# Designing a nanobody against a gammaproteobacterial site-specific integrase

The target is a site-specific integrase from Gammaproteobacteria, and the sequence shown may be only one domain of it. The binder is a nanobody of 118 residues. Residues are counted sequentially along each chain shown, not by an antibody numbering scheme.

Target integrase: MSKSPFIESIRNVLRTKRYSLKTEKAYLYWVRKFIYFHQKRHPAQLREAAIEQFLTHLAVEAKVSPLTQNQALCALIFMYRHVLNVELEHMQFQFAKTPK

Starting nanobody: QVQLVEYGGGSVQAGGYLRLSCVASGSIDDDYLMGWYRQAPGKERELVASILFKVITLYADSVKGRFTISRDNAKNTVYLQMNSLKPEDTAVYYCAALLMMNLGLLYWGQGTQVTVSS

This is the structural model for those sequences.
Amino acid sequence: MSKSPFIESIRNVLRTKRYSLKTEKAYLYWVRKFIYFHQKRHPAQLREAAIEQFLTHLAVEAKVSPLTQNQALCALIFMYRHVLNVELEHMQFQFAKTPK
Amino acid sequence: QVQLVEYGGGSVQAGGYLRLSCVASGSIDDDYLMGWYRQAPGKERELVASILFKVITLYADSVKGRFTISRDNAKNTVYLQMNSLKPEDTAVYYCAALLMMNLGLLYWGQGTQVTVSS
């Protein structure tokens, strides 16, 4: 599978900022999941509503833990703020609950 | 290592207000996702509000418009202003810090009780 130039740019920014390797892997995982969820659209074409939809999907349909949803949130906010240089503001999404 | 201590809990009448503070013993900066959670008896712990970079704020629907999260990194403190309190807000409130640079580092405070009487 060919490496996306966009994914490599995210990896380079994470490494420049000295993020841990474990966090780098988690962030790239969530970025790829986000892109796939939105039918492989480039994140530069997406904004807060797309993030809200994905995070709500994680909570409601995938039923991830609150910690997992927070990790996805961190990954996406990092990408938009530090890689795409987009200022994100108030967002609203369904919060994940601890599984029974 | 960060240790978090919550202050400002107590008992108030419905319609009242409280301000919670979360003081960190270690330095916190913009690379921490700071949040307030609450847990009512017999219920799961839920996220109430979170803040990243002082300007990216998120609120649960049940508190939006009534609660405001803010942070003062110079004082290593995160605040939760709680207005128009309802009996349903009764819970133990916990401060949490998640380090963006290392997602394995999640710190919790001991919690502070908030009780809202009708």
């Amino acid at each position: 599978m060919s490496k996306s130039p966009f994914i490599e740019s995210i990896r380079n920014v994470l490494r420049t900022k000295r993020y841990s390797l474990k966090t780098e892997k988690a962030y790239l995982y969530w970025v790829r999941k986000f892109i796939y969820f939105h039918q492989k659209r480039h994140p530069a074409q997406l904004r807060e509503a797309a993030i809200e939809q994905f995070l709500t999907h994680l909570a409601v349909e995938a039923k991830v833990s609150p910690l997992t949803q927070n990790q996805a949130l961190c990954a996406l906010i990092f990408m938009y703020r530090h890689v795409l240089n987009v200022e994100l503001e108030h967002m609203q999404f369904q919060f994940a609950k601890t599984p029974k | 290592q960060v240790q978090l201590v919550e202050y400002g809990g107590g008992s108030v009448q419905a319609g009242g207000y409280l301000r919670l503070s979360c003081v960190a013993s270690g330095s916190i900066d913009d690379d921490y996702l700071m949040g307030w959670y609450r847990q009512a008896p017999g219920k799961e712990r839920e996220l109430v509000a979170s803040i990243l970079f002082k300007v990216i704020t998120l609120y649960a629907d049940s508190v939006k418009g009534r609660f405001t999260i803010s942070r003062d990194n110079a004082k290593n403190t995160v605040y939760l202003q709680m207005n128009s309190l309802k009996p349903e807000d009764t819970a133990v409130y916990y401060c949490a810090a998640l380090l963006m640079m290392n997602l394995g580092l999640l710190y919790w405070g001991q919690g502070t009780q908030v009780t809202v009487s009708s």

Nothing here is measured: a model predicts every structure, and each effect comes from comparing how well it rates the interfaces.

## The site

The target's surface combines helical residues between Lys22 and His82 with loops around Tyr19 and from Leu88 to Pro99. Much of it is greasy: Leu67, Leu73, Cys74, Ile77, Phe93 and Phe95. Lys22 and Arg81 add positive charge, and Asn70 and Gln71 add polar groups.

In the starting model, the binder's CDR2 covers the Ile77 side. Leu52, Phe53 and Ile56 all touch Ile77, while Leu58 reaches Leu73, Met91 and Phe93. CDR3 lies along the other side, where Met100 meets Tyr27 and Cys74, Met101 meets Tyr19, Ser20 and Thr23, and Leu103 meets Thr23, Tyr27 and Gln71. From CDR1, Leu33 touches Asn70 and Cys74.

The starting design is the first reference. Each candidate is built on the reference of its moment and compared with it.

## Candidate 1: Leu52Ile, Phe53Tyr and Met101Arg

Our model estimates that Leu52Ile, Phe53Tyr and Met101Arg together boost binding, and all three carry forward. Ile52 keeps the contact with target Ile77. Tyr53 keeps Ile77 and Arg81 and adds a hydrogen bond to His82. Arg101 still lies against Tyr19, and its side chain now hydrogen-bonds to the backbone of Lys17. The added polar groups probably help by finding partners at the edge of the greasy surface, though the three swaps can't be separated.

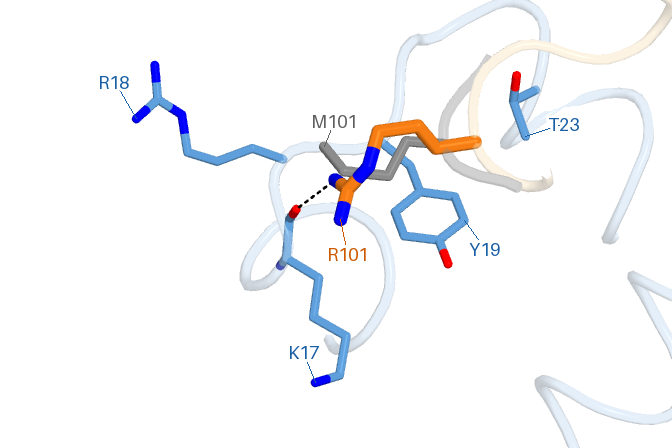
Close-up of Met101Arg, with the old side chain in gray, the new one in orange, and the target's Lys17, Arg18, Tyr19 and Thr23 in blue. Here and below, any dashes link polar atoms that lie close in one sampled model; only those that persist from model to model count as bonds in the text.

## Candidate 2: Ile56Phe, Leu58Phe and Gly104Asn

Introducing Ile56Phe, Leu58Phe and Gly104Asn into the binder raises its predicted affinity for the target by a large margin, and all three become part of the reference. Phe56 keeps Ile77 and adds Leu88. Phe58 spans Leu73, Met91, Phe93 and Phe95, where leucine touched only Met91 and Phe93. At 104, a slight touch on Leu67 gives way to one on Lys22. The larger aromatic rings likely cover more of the greasy surface, but the gain belongs to the set.

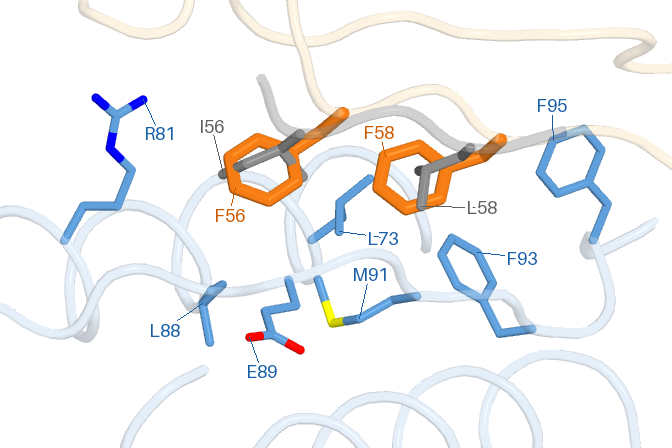
Close-up of Leu58Phe and Ile56Phe beside the target's Leu73, Arg81, Leu88, Glu89, Met91, Phe93 and Phe95.

## Candidate 3: Phe56Trp, Asn102His and Asn104Thr

The predicted binding of the Phe56Trp, Asn102His and Asn104Thr variant underperforms the reference by a wide margin, so the reference stays. Trp56 still touches Ile77 and Leu88, and His102 still rests on Ser20, as asparagine did. Only Thr104 visibly changes, losing the slight touch on Lys22. These contacts don't account for so large a drop.

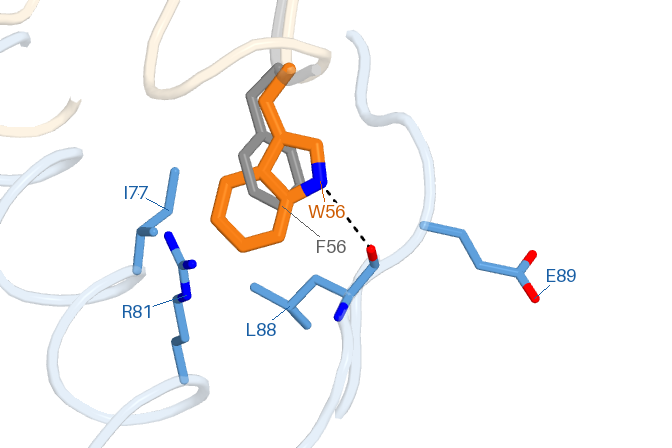
Close-up of Phe56Trp beside the target's Ile77, Arg81, Leu88 and Glu89.

## Candidate 4: Tyr53Gly, Phe58Met and Met100Glu

Per the model, Tyr53Gly, Phe58Met and Met100Glu together probably lower affinity for the target, and sharply; none is kept. In the reference, Tyr53 covers Ile77 and Arg81, Phe58 fills the space among Leu73, Met91, Phe93 and Phe95, and Met100 touches Cys74 while its backbone bonds to Tyr27. The model can't place any of the three replacements reliably. One likely contributor is glycine, which has no side chain to offer Ile77 or Arg81.

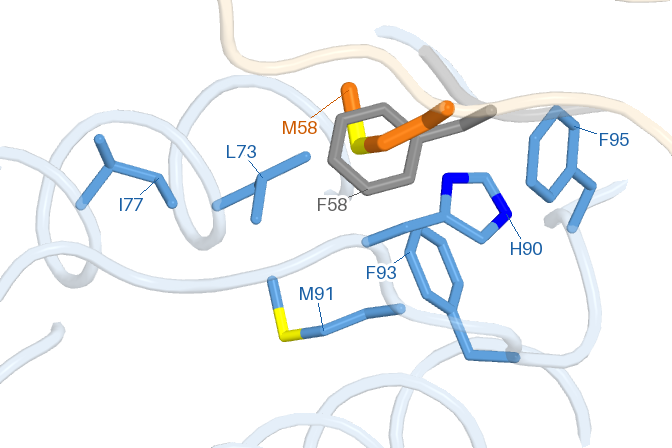
Close-up of Phe58Met beside the target's Leu73, Ile77, His90, Met91, Phe93 and Phe95.

## Candidate 5: Tyr53Arg, Phe58Leu and Asn104Ser

For the Tyr53Arg, Phe58Leu and Asn104Ser variant, predicted binding to the target probably deteriorates a great deal, and the reference holds. Arg53 sits close to target Arg81, and the two like charges probably repel. Leu58 keeps Phe95 but gives up Leu73, Met91 and Phe93, touching Gln69 instead. Ser104 loses the light touch on Lys22. Elsewhere, binder residues Glu44 and Arg45 let go of Thr98, while Ser50 gains a hydrogen bond to Asn70.

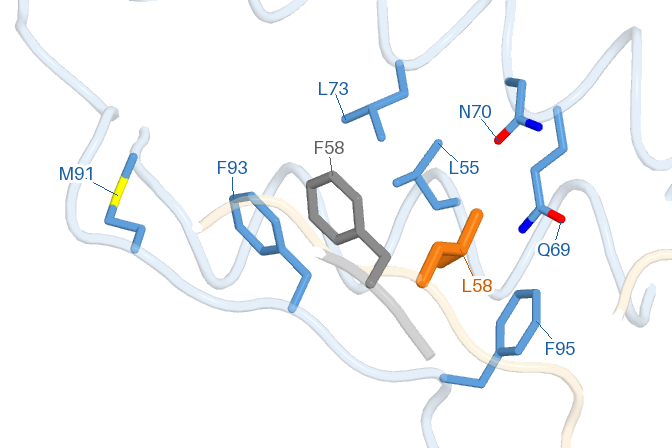
Close-up of Phe58Leu beside the target's Leu55, Gln69, Asn70, Leu73, Met91, Phe93 and Phe95.

## Candidate 6: Phe58Ile, Leu98Val and Asn102His

Our model estimates that Phe58Ile, Leu98Val and Asn102His together greatly diminish binding, and none is adopted. Before the change, Phe58 holds its four greasy neighbours, Leu98 in CDR3 rests on target Leu67, and Asn102 rests on Ser20. Afterwards none of the three positions is modelled dependably. Isoleucine and valine are both smaller than the residues they replace, which may leave the greasy surface less well filled.

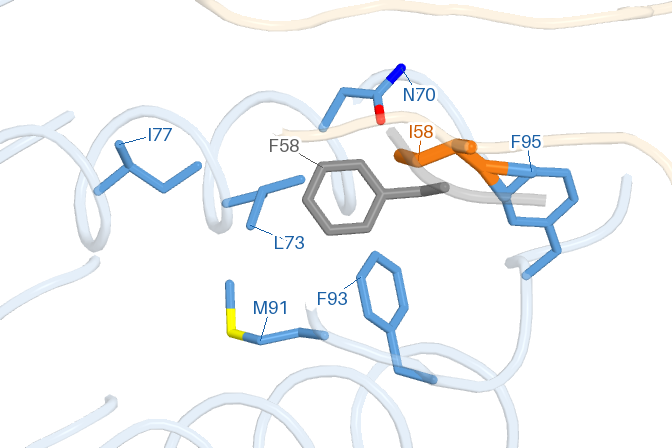
Close-up of Phe58Ile beside the target's Asn70, Leu73, Ile77, Met91, Phe93 and Phe95.

## Candidate 7: Leu103Thr

Introducing Leu103Thr into the binder strongly lowers its predicted affinity for the target, so Leu103 stays. This is a single swap, so the loss is its own. The backbone hydrogen bond to Thr23 survives, and Thr103 even gains a hydrogen bond to Gln71. What goes is the side chain's contact with Thr23 and Tyr27, and nearby Leu106 also leaves Leu67. The new polar bond apparently doesn't repay the lost greasy contact.

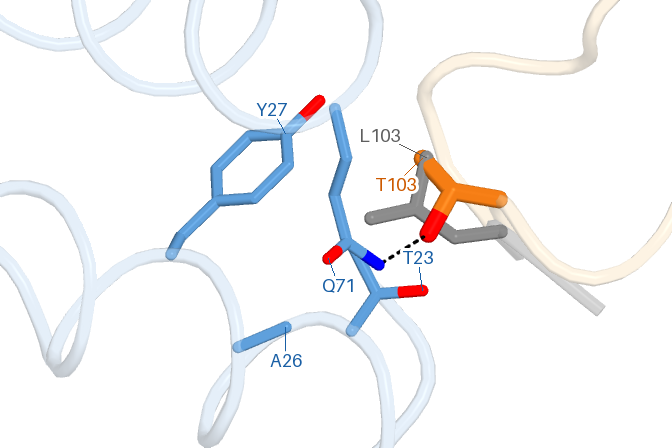
Close-up of Leu103Thr beside the target's Thr23, Ala26, Tyr27 and Gln71.

## Candidate 8: Phe58Asp

The Phe58Asp variant's predicted binding to the target falls far short of the reference, which is unchanged. Here, too, one swap acts alone. Phe58 sits among Leu73, Met91, Phe93 and Phe95, whereas Asp58 has no dependable position in the model. A small, negatively charged side chain is probably a poor fit for such greasy surroundings.

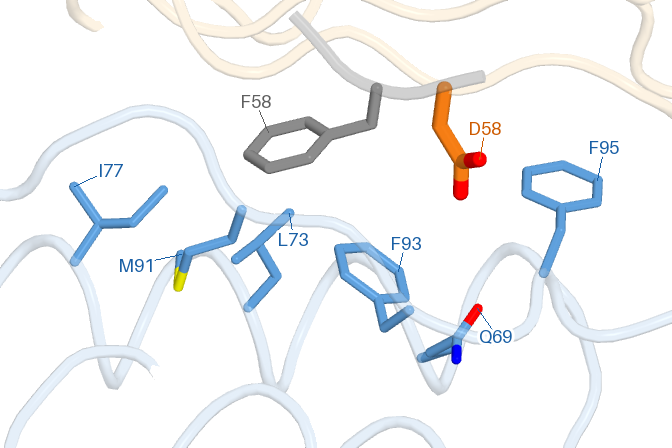
Close-up of Phe58Asp beside the target's Gln69, Leu73, Ile77, Met91, Phe93 and Phe95.

## Candidate 9: Ile52Leu

Per the model, Ile52Leu probably boosts affinity for the target, and it carries forward, returning position 52 to its starting residue. In this reference Ile52 touches Leu73; Leu52 touches Ile77 instead. Both side chains are greasy and of equal size, so the change of neighbour is the only visible difference, and it doesn't fully explain the gain. It does suggest that isoleucine wasn't needed for the benefit seen in the first candidate.

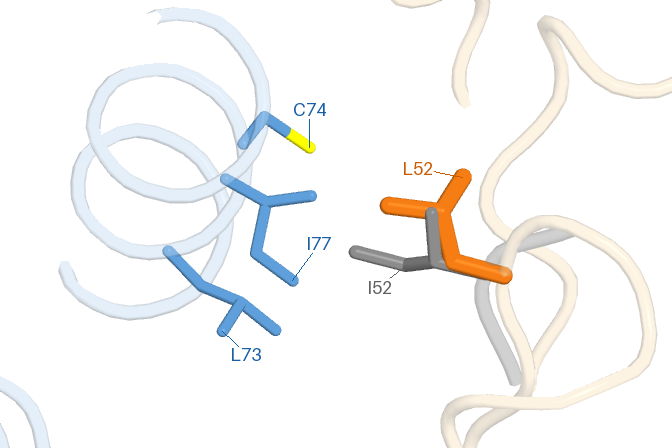
Close-up of Ile52Leu beside the target's Leu73, Cys74 and Ile77.

## Candidate 10: Leu98Ile, Leu103Thr and Asn104Glu

For the Leu98Ile, Leu103Thr and Asn104Glu variant, binding to the target probably deteriorates, by the model's reckoning, and the reference stands. Ile98 makes only slight contact with Leu67 and Asn70. Thr103 again gains a hydrogen bond to Gln71 and this time keeps Tyr27, but loses its side chain's contact with Thr23. Asn104 now hydrogen-bonds to Lys22 in the reference; Glu104 stays beside that lysine without the bond. The weaker greasy contacts at 98 and 103 may explain the loss, though no single swap can be blamed.

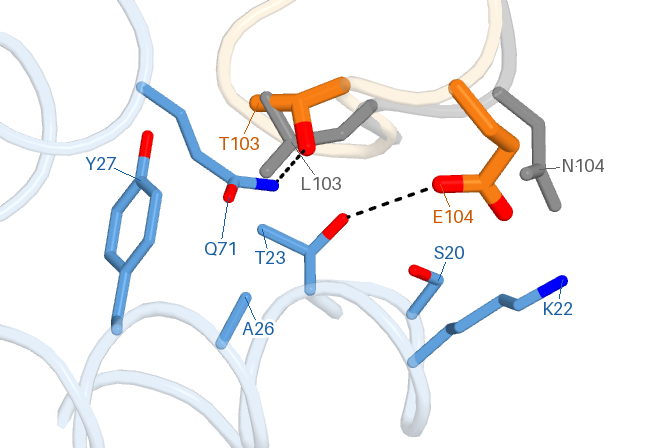
Close-up of Leu103Thr and Asn104Glu beside the target's Ser20, Lys22, Thr23, Ala26, Tyr27 and Gln71.

## Candidate 11: Tyr53Ser, Phe56Ile and Asn104Gln

Our model estimates that Tyr53Ser, Phe56Ile and Asn104Gln together severely diminish binding, so the reference is kept. Ser53 loses Ile77 and only grazes Arg81. Ile56 also loses Ile77, with faint touches on Arg81, Leu88 and Met91. Gln104 stays against Lys22 but no longer hydrogen-bonds to it. Two aromatic rings give way to smaller side chains, which probably uncovers Ile77.

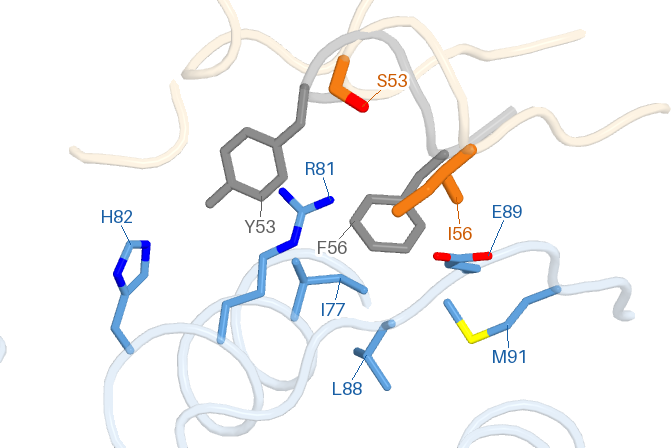
Close-up of Phe56Ile and Tyr53Ser beside the target's Ile77, Arg81, His82, Leu88, Glu89 and Met91.

## Candidate 12: Tyr53Ser, Phe58Met and Met100Glu

Introducing Tyr53Ser, Phe58Met and Met100Glu into the binder lowers its predicted affinity for the target by a large margin, and nothing carries forward. The set repeats two swaps from the fourth candidate, with serine rather than glycine at 53. Again, the model gives no trustworthy placement for any of them. Glu100 puts a charge where Met100 touches Cys74, a likely handicap, but its share can't be isolated.

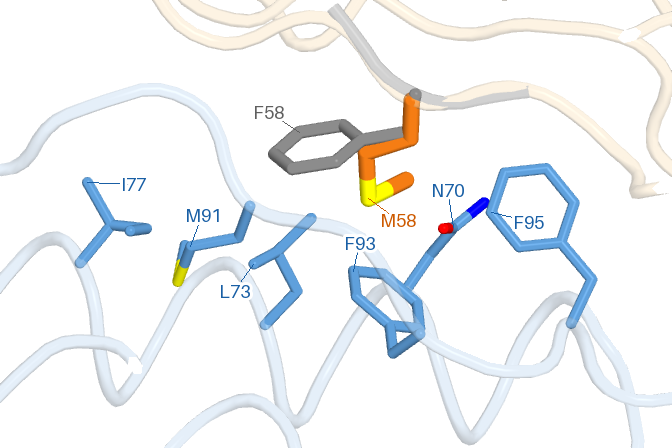
Close-up of Phe58Met beside the target's Asn70, Leu73, Ile77, Met91, Phe93 and Phe95.

## Candidate 13: Leu33Met, Tyr53Trp and Phe58Tyr

The predicted binding of the Leu33Met, Tyr53Trp and Phe58Tyr variant trails the reference by a wide margin, and the reference remains. Leu33 touches Asn70 and Cys74, Tyr53 covers Ile77 and Arg81, and Phe58 holds its greasy cluster; the replacements all lack a dependable position. Tyr58 keeps an aromatic ring but brings a polar hydroxyl to a greasy place, which may count against it. The contacts can't show which swap matters most.

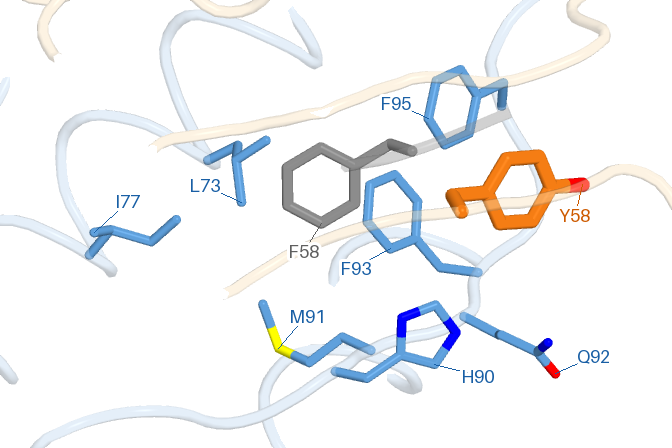
Close-up of Phe58Tyr beside the target's Leu73, Ile77, His90, Met91, Gln92, Phe93 and Phe95.

## Candidate 14: Leu33Phe, Leu98Phe and Leu103Phe

Per the model, Leu33Phe, Leu98Phe and Leu103Phe together probably lower affinity for the target drastically, and all three leucines stay. They touch Asn70 and Cys74, Leu67, and Thr23, Tyr27 and Gln71 respectively. None of the phenylalanines settles convincingly in the model. Three bulkier side chains may simply be too much for the space these leucines occupy.

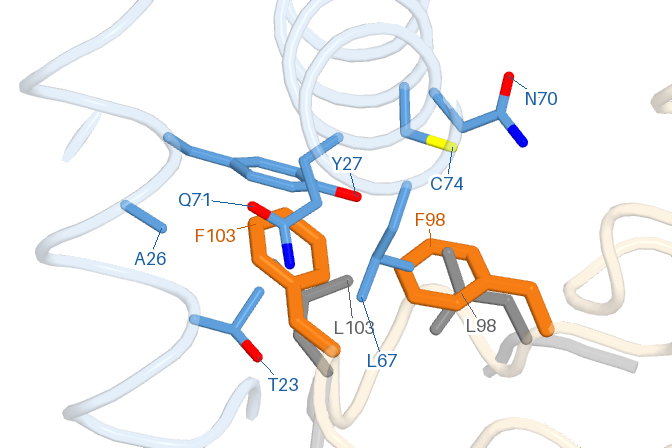
Close-up of Leu103Phe and Leu98Phe beside the target's Thr23, Ala26, Tyr27, Leu67, Asn70, Gln71 and Cys74.

## Candidate 15: Leu52Ser, Tyr59Trp and Leu103Tyr

For the Leu52Ser, Tyr59Trp and Leu103Tyr variant, predicted binding to the target probably worsens greatly, and the reference is untouched. Ser52 only brushes Ile77. Trp59 makes the same slight contact with Phe93 and Phe95 as tyrosine did. Tyr103 leaves Thr23, Tyr27 and Gln71 for Lys22. A new salt bridge from binder Asp30 to Arg81 doesn't rescue the design. Small, polar serine is probably a weak substitute for leucine against Ile77.

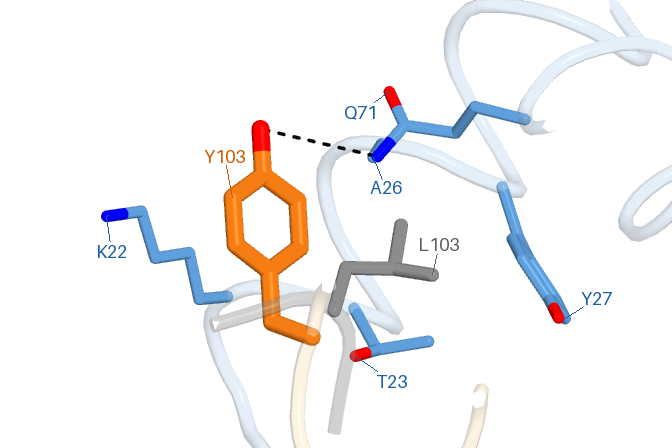
Close-up of Leu103Tyr beside the target's Lys22, Thr23, Ala26, Tyr27 and Gln71.

## Candidate 16: Tyr53Leu, Phe56Ile and Leu106Thr

Our model estimates that Tyr53Leu, Phe56Ile and Leu106Thr together diminish binding heavily, and none is retained. The reference has Tyr53 on Ile77 and Arg81, Phe56 on Ile77 and Leu88, and Leu106, late in CDR3, on Leu67. All three positions become uncertain in the model. Losing both aromatic rings beside Ile77 probably hurts, even though their replacements are greasy.

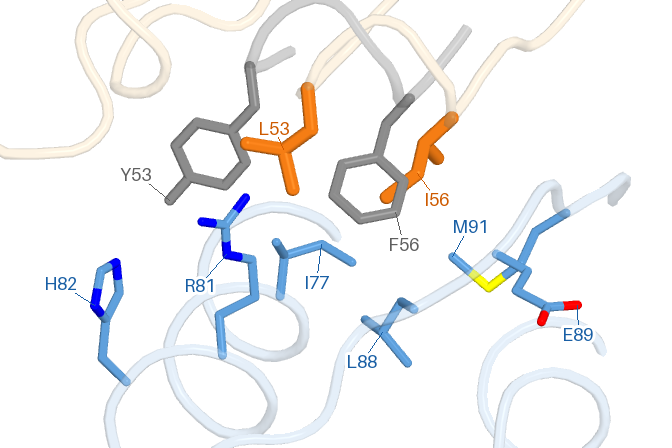
Close-up of Phe56Ile and Tyr53Leu beside the target's Ile77, Arg81, His82, Leu88, Glu89 and Met91.

## Candidate 17: Arg101Leu, Asn104Thr and Leu106Phe

Introducing Arg101Leu, Asn104Thr and Leu106Phe into the binder markedly lowers its predicted affinity for the target, so the reference persists. Leu101 keeps Tyr19 and the backbone bond to Ser20 but loses the backbone bond to Thr23. Thr104 touches Lys22 without hydrogen-bonding to it, and Phe106 still meets Leu67. The lost hydrogen bonds may contribute, but they seem a thin explanation for a drop this large.

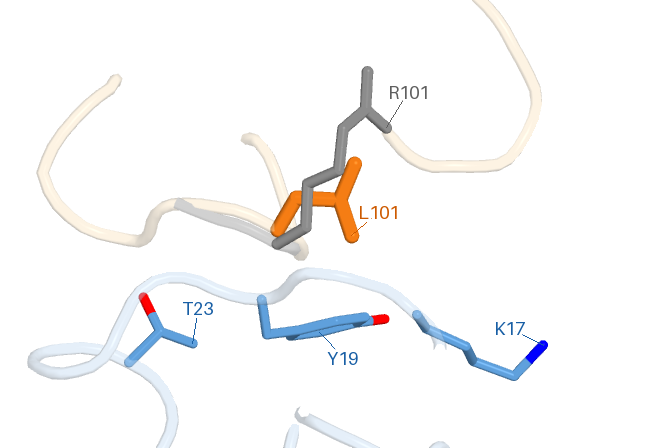
Close-up of Arg101Leu beside the target's Lys17, Tyr19 and Thr23.

## Candidate 18: Tyr53His, Leu103Gln and Asn104Leu

The predicted binding of the Tyr53His, Leu103Gln and Asn104Leu variant is far below the reference's, and no swap is taken up. Tyr53 covers Ile77 and Arg81, Leu103 sits against Thr23, Tyr27 and Gln71, and Asn104 hydrogen-bonds to Lys22. The replacements have no reliable placement. Leu104 can't form a side-chain hydrogen bond, and Gln103 is polar where leucine was greasy, so the two swaps probably mismatch their surroundings.

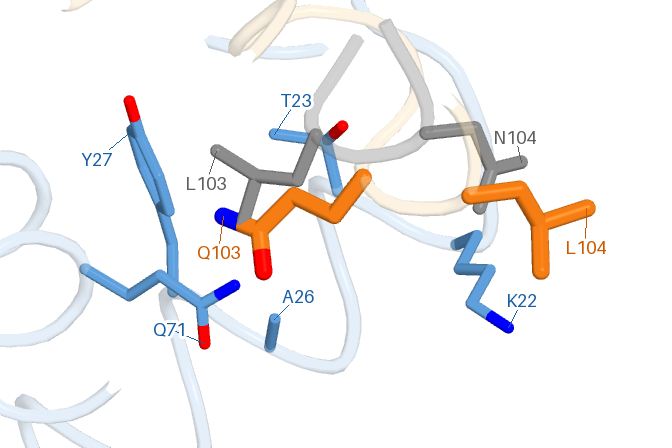
Close-up of Leu103Gln and Asn104Leu beside the target's Lys22, Thr23, Ala26, Tyr27 and Gln71.

## Candidate 19: Tyr59Asn

Per the model, Tyr59Asn probably lowers affinity for the target, and Tyr59 stays. This swap also stands alone. Both side chains only skim Phe93 and Phe95, and Arg101 even gains a backbone hydrogen bond to Ser20. The contacts leave the loss unexplained, though asparagine has no aromatic ring to offer the two phenylalanines.

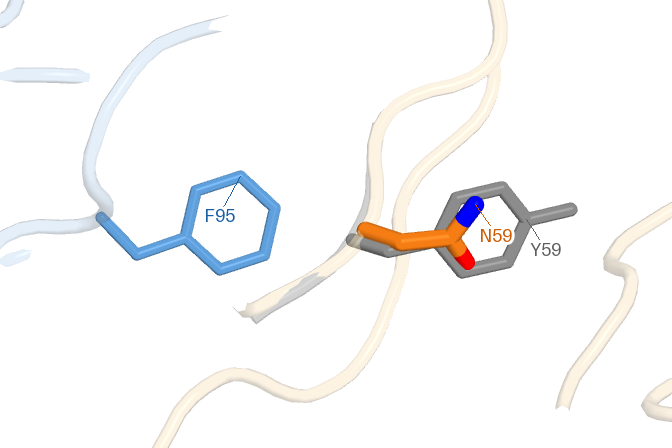
Close-up of Tyr59Asn beside the target's Phe95.

## The final design

The best design overall is the reference set by the ninth candidate. It differs from the start by Phe53Tyr, Ile56Phe, Leu58Phe, Met101Arg and Gly104Asn, and its predicted binding is far stronger than the starting design's.

Final nanobody: QVQLVEYGGGSVQAGGYLRLSCVASGSIDDDYLMGWYRQAPGKERELVASILYKVFTFYADSVKGRFTISRDNAKNTVYLQMNSLKPEDTAVYYCAALLMRNLNLLYWGQGTQVTVSS

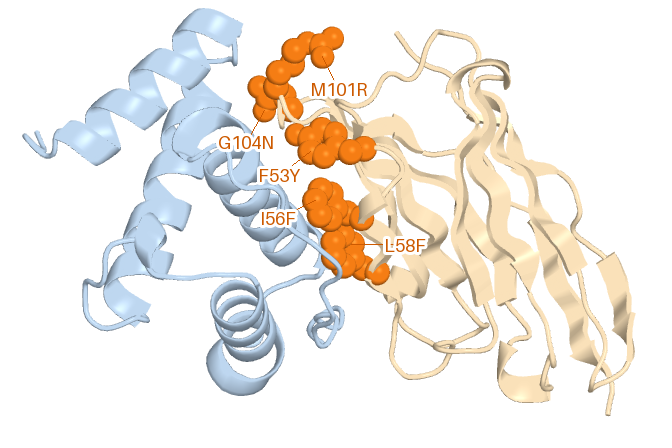
The whole final complex, with the target in pale blue, the binder in pale orange, and the side chains that differ from the start as orange spheres.

## What this target wants from a binder

The predictions favor a greasy, aromatic CDR2 over the Ile77 side of the site. Position 58 gives the most consistent lesson: phenylalanine among Leu73, Met91, Phe93 and Phe95. Leucine, methionine, isoleucine, aspartate and tyrosine all appear in weaker designs, although only aspartate was tried alone. Phenylalanine at 56 and tyrosine at 53 look best beside Ile77, with less certainty because their replacements always came in groups. At 52, leucine is preferred over isoleucine in a direct comparison. Tyr59 is worth keeping, even though its contacts are slight.

In CDR3, Leu103 needs to stay greasy and no larger than leucine: threonine alone is costly, and the groups containing phenylalanine, tyrosine or glutamine also fare badly. Leucines at 33, 98 and 106 are the safer choice, on grouped evidence only. Arginine at 101 and asparagine at 104 suit the polar edge near Tyr19 and Lys22, again without being isolated.

The model's results advise against a negative charge at 58 and, more tentatively, glutamate at 100 or a positive charge at 53, close to Arg81. They also caution against trading greasy contact for one new polar bond: at 103, a hydrogen bond to Gln71 doesn't make up for the leucine. Whether any of these designs truly binds remains to be tested.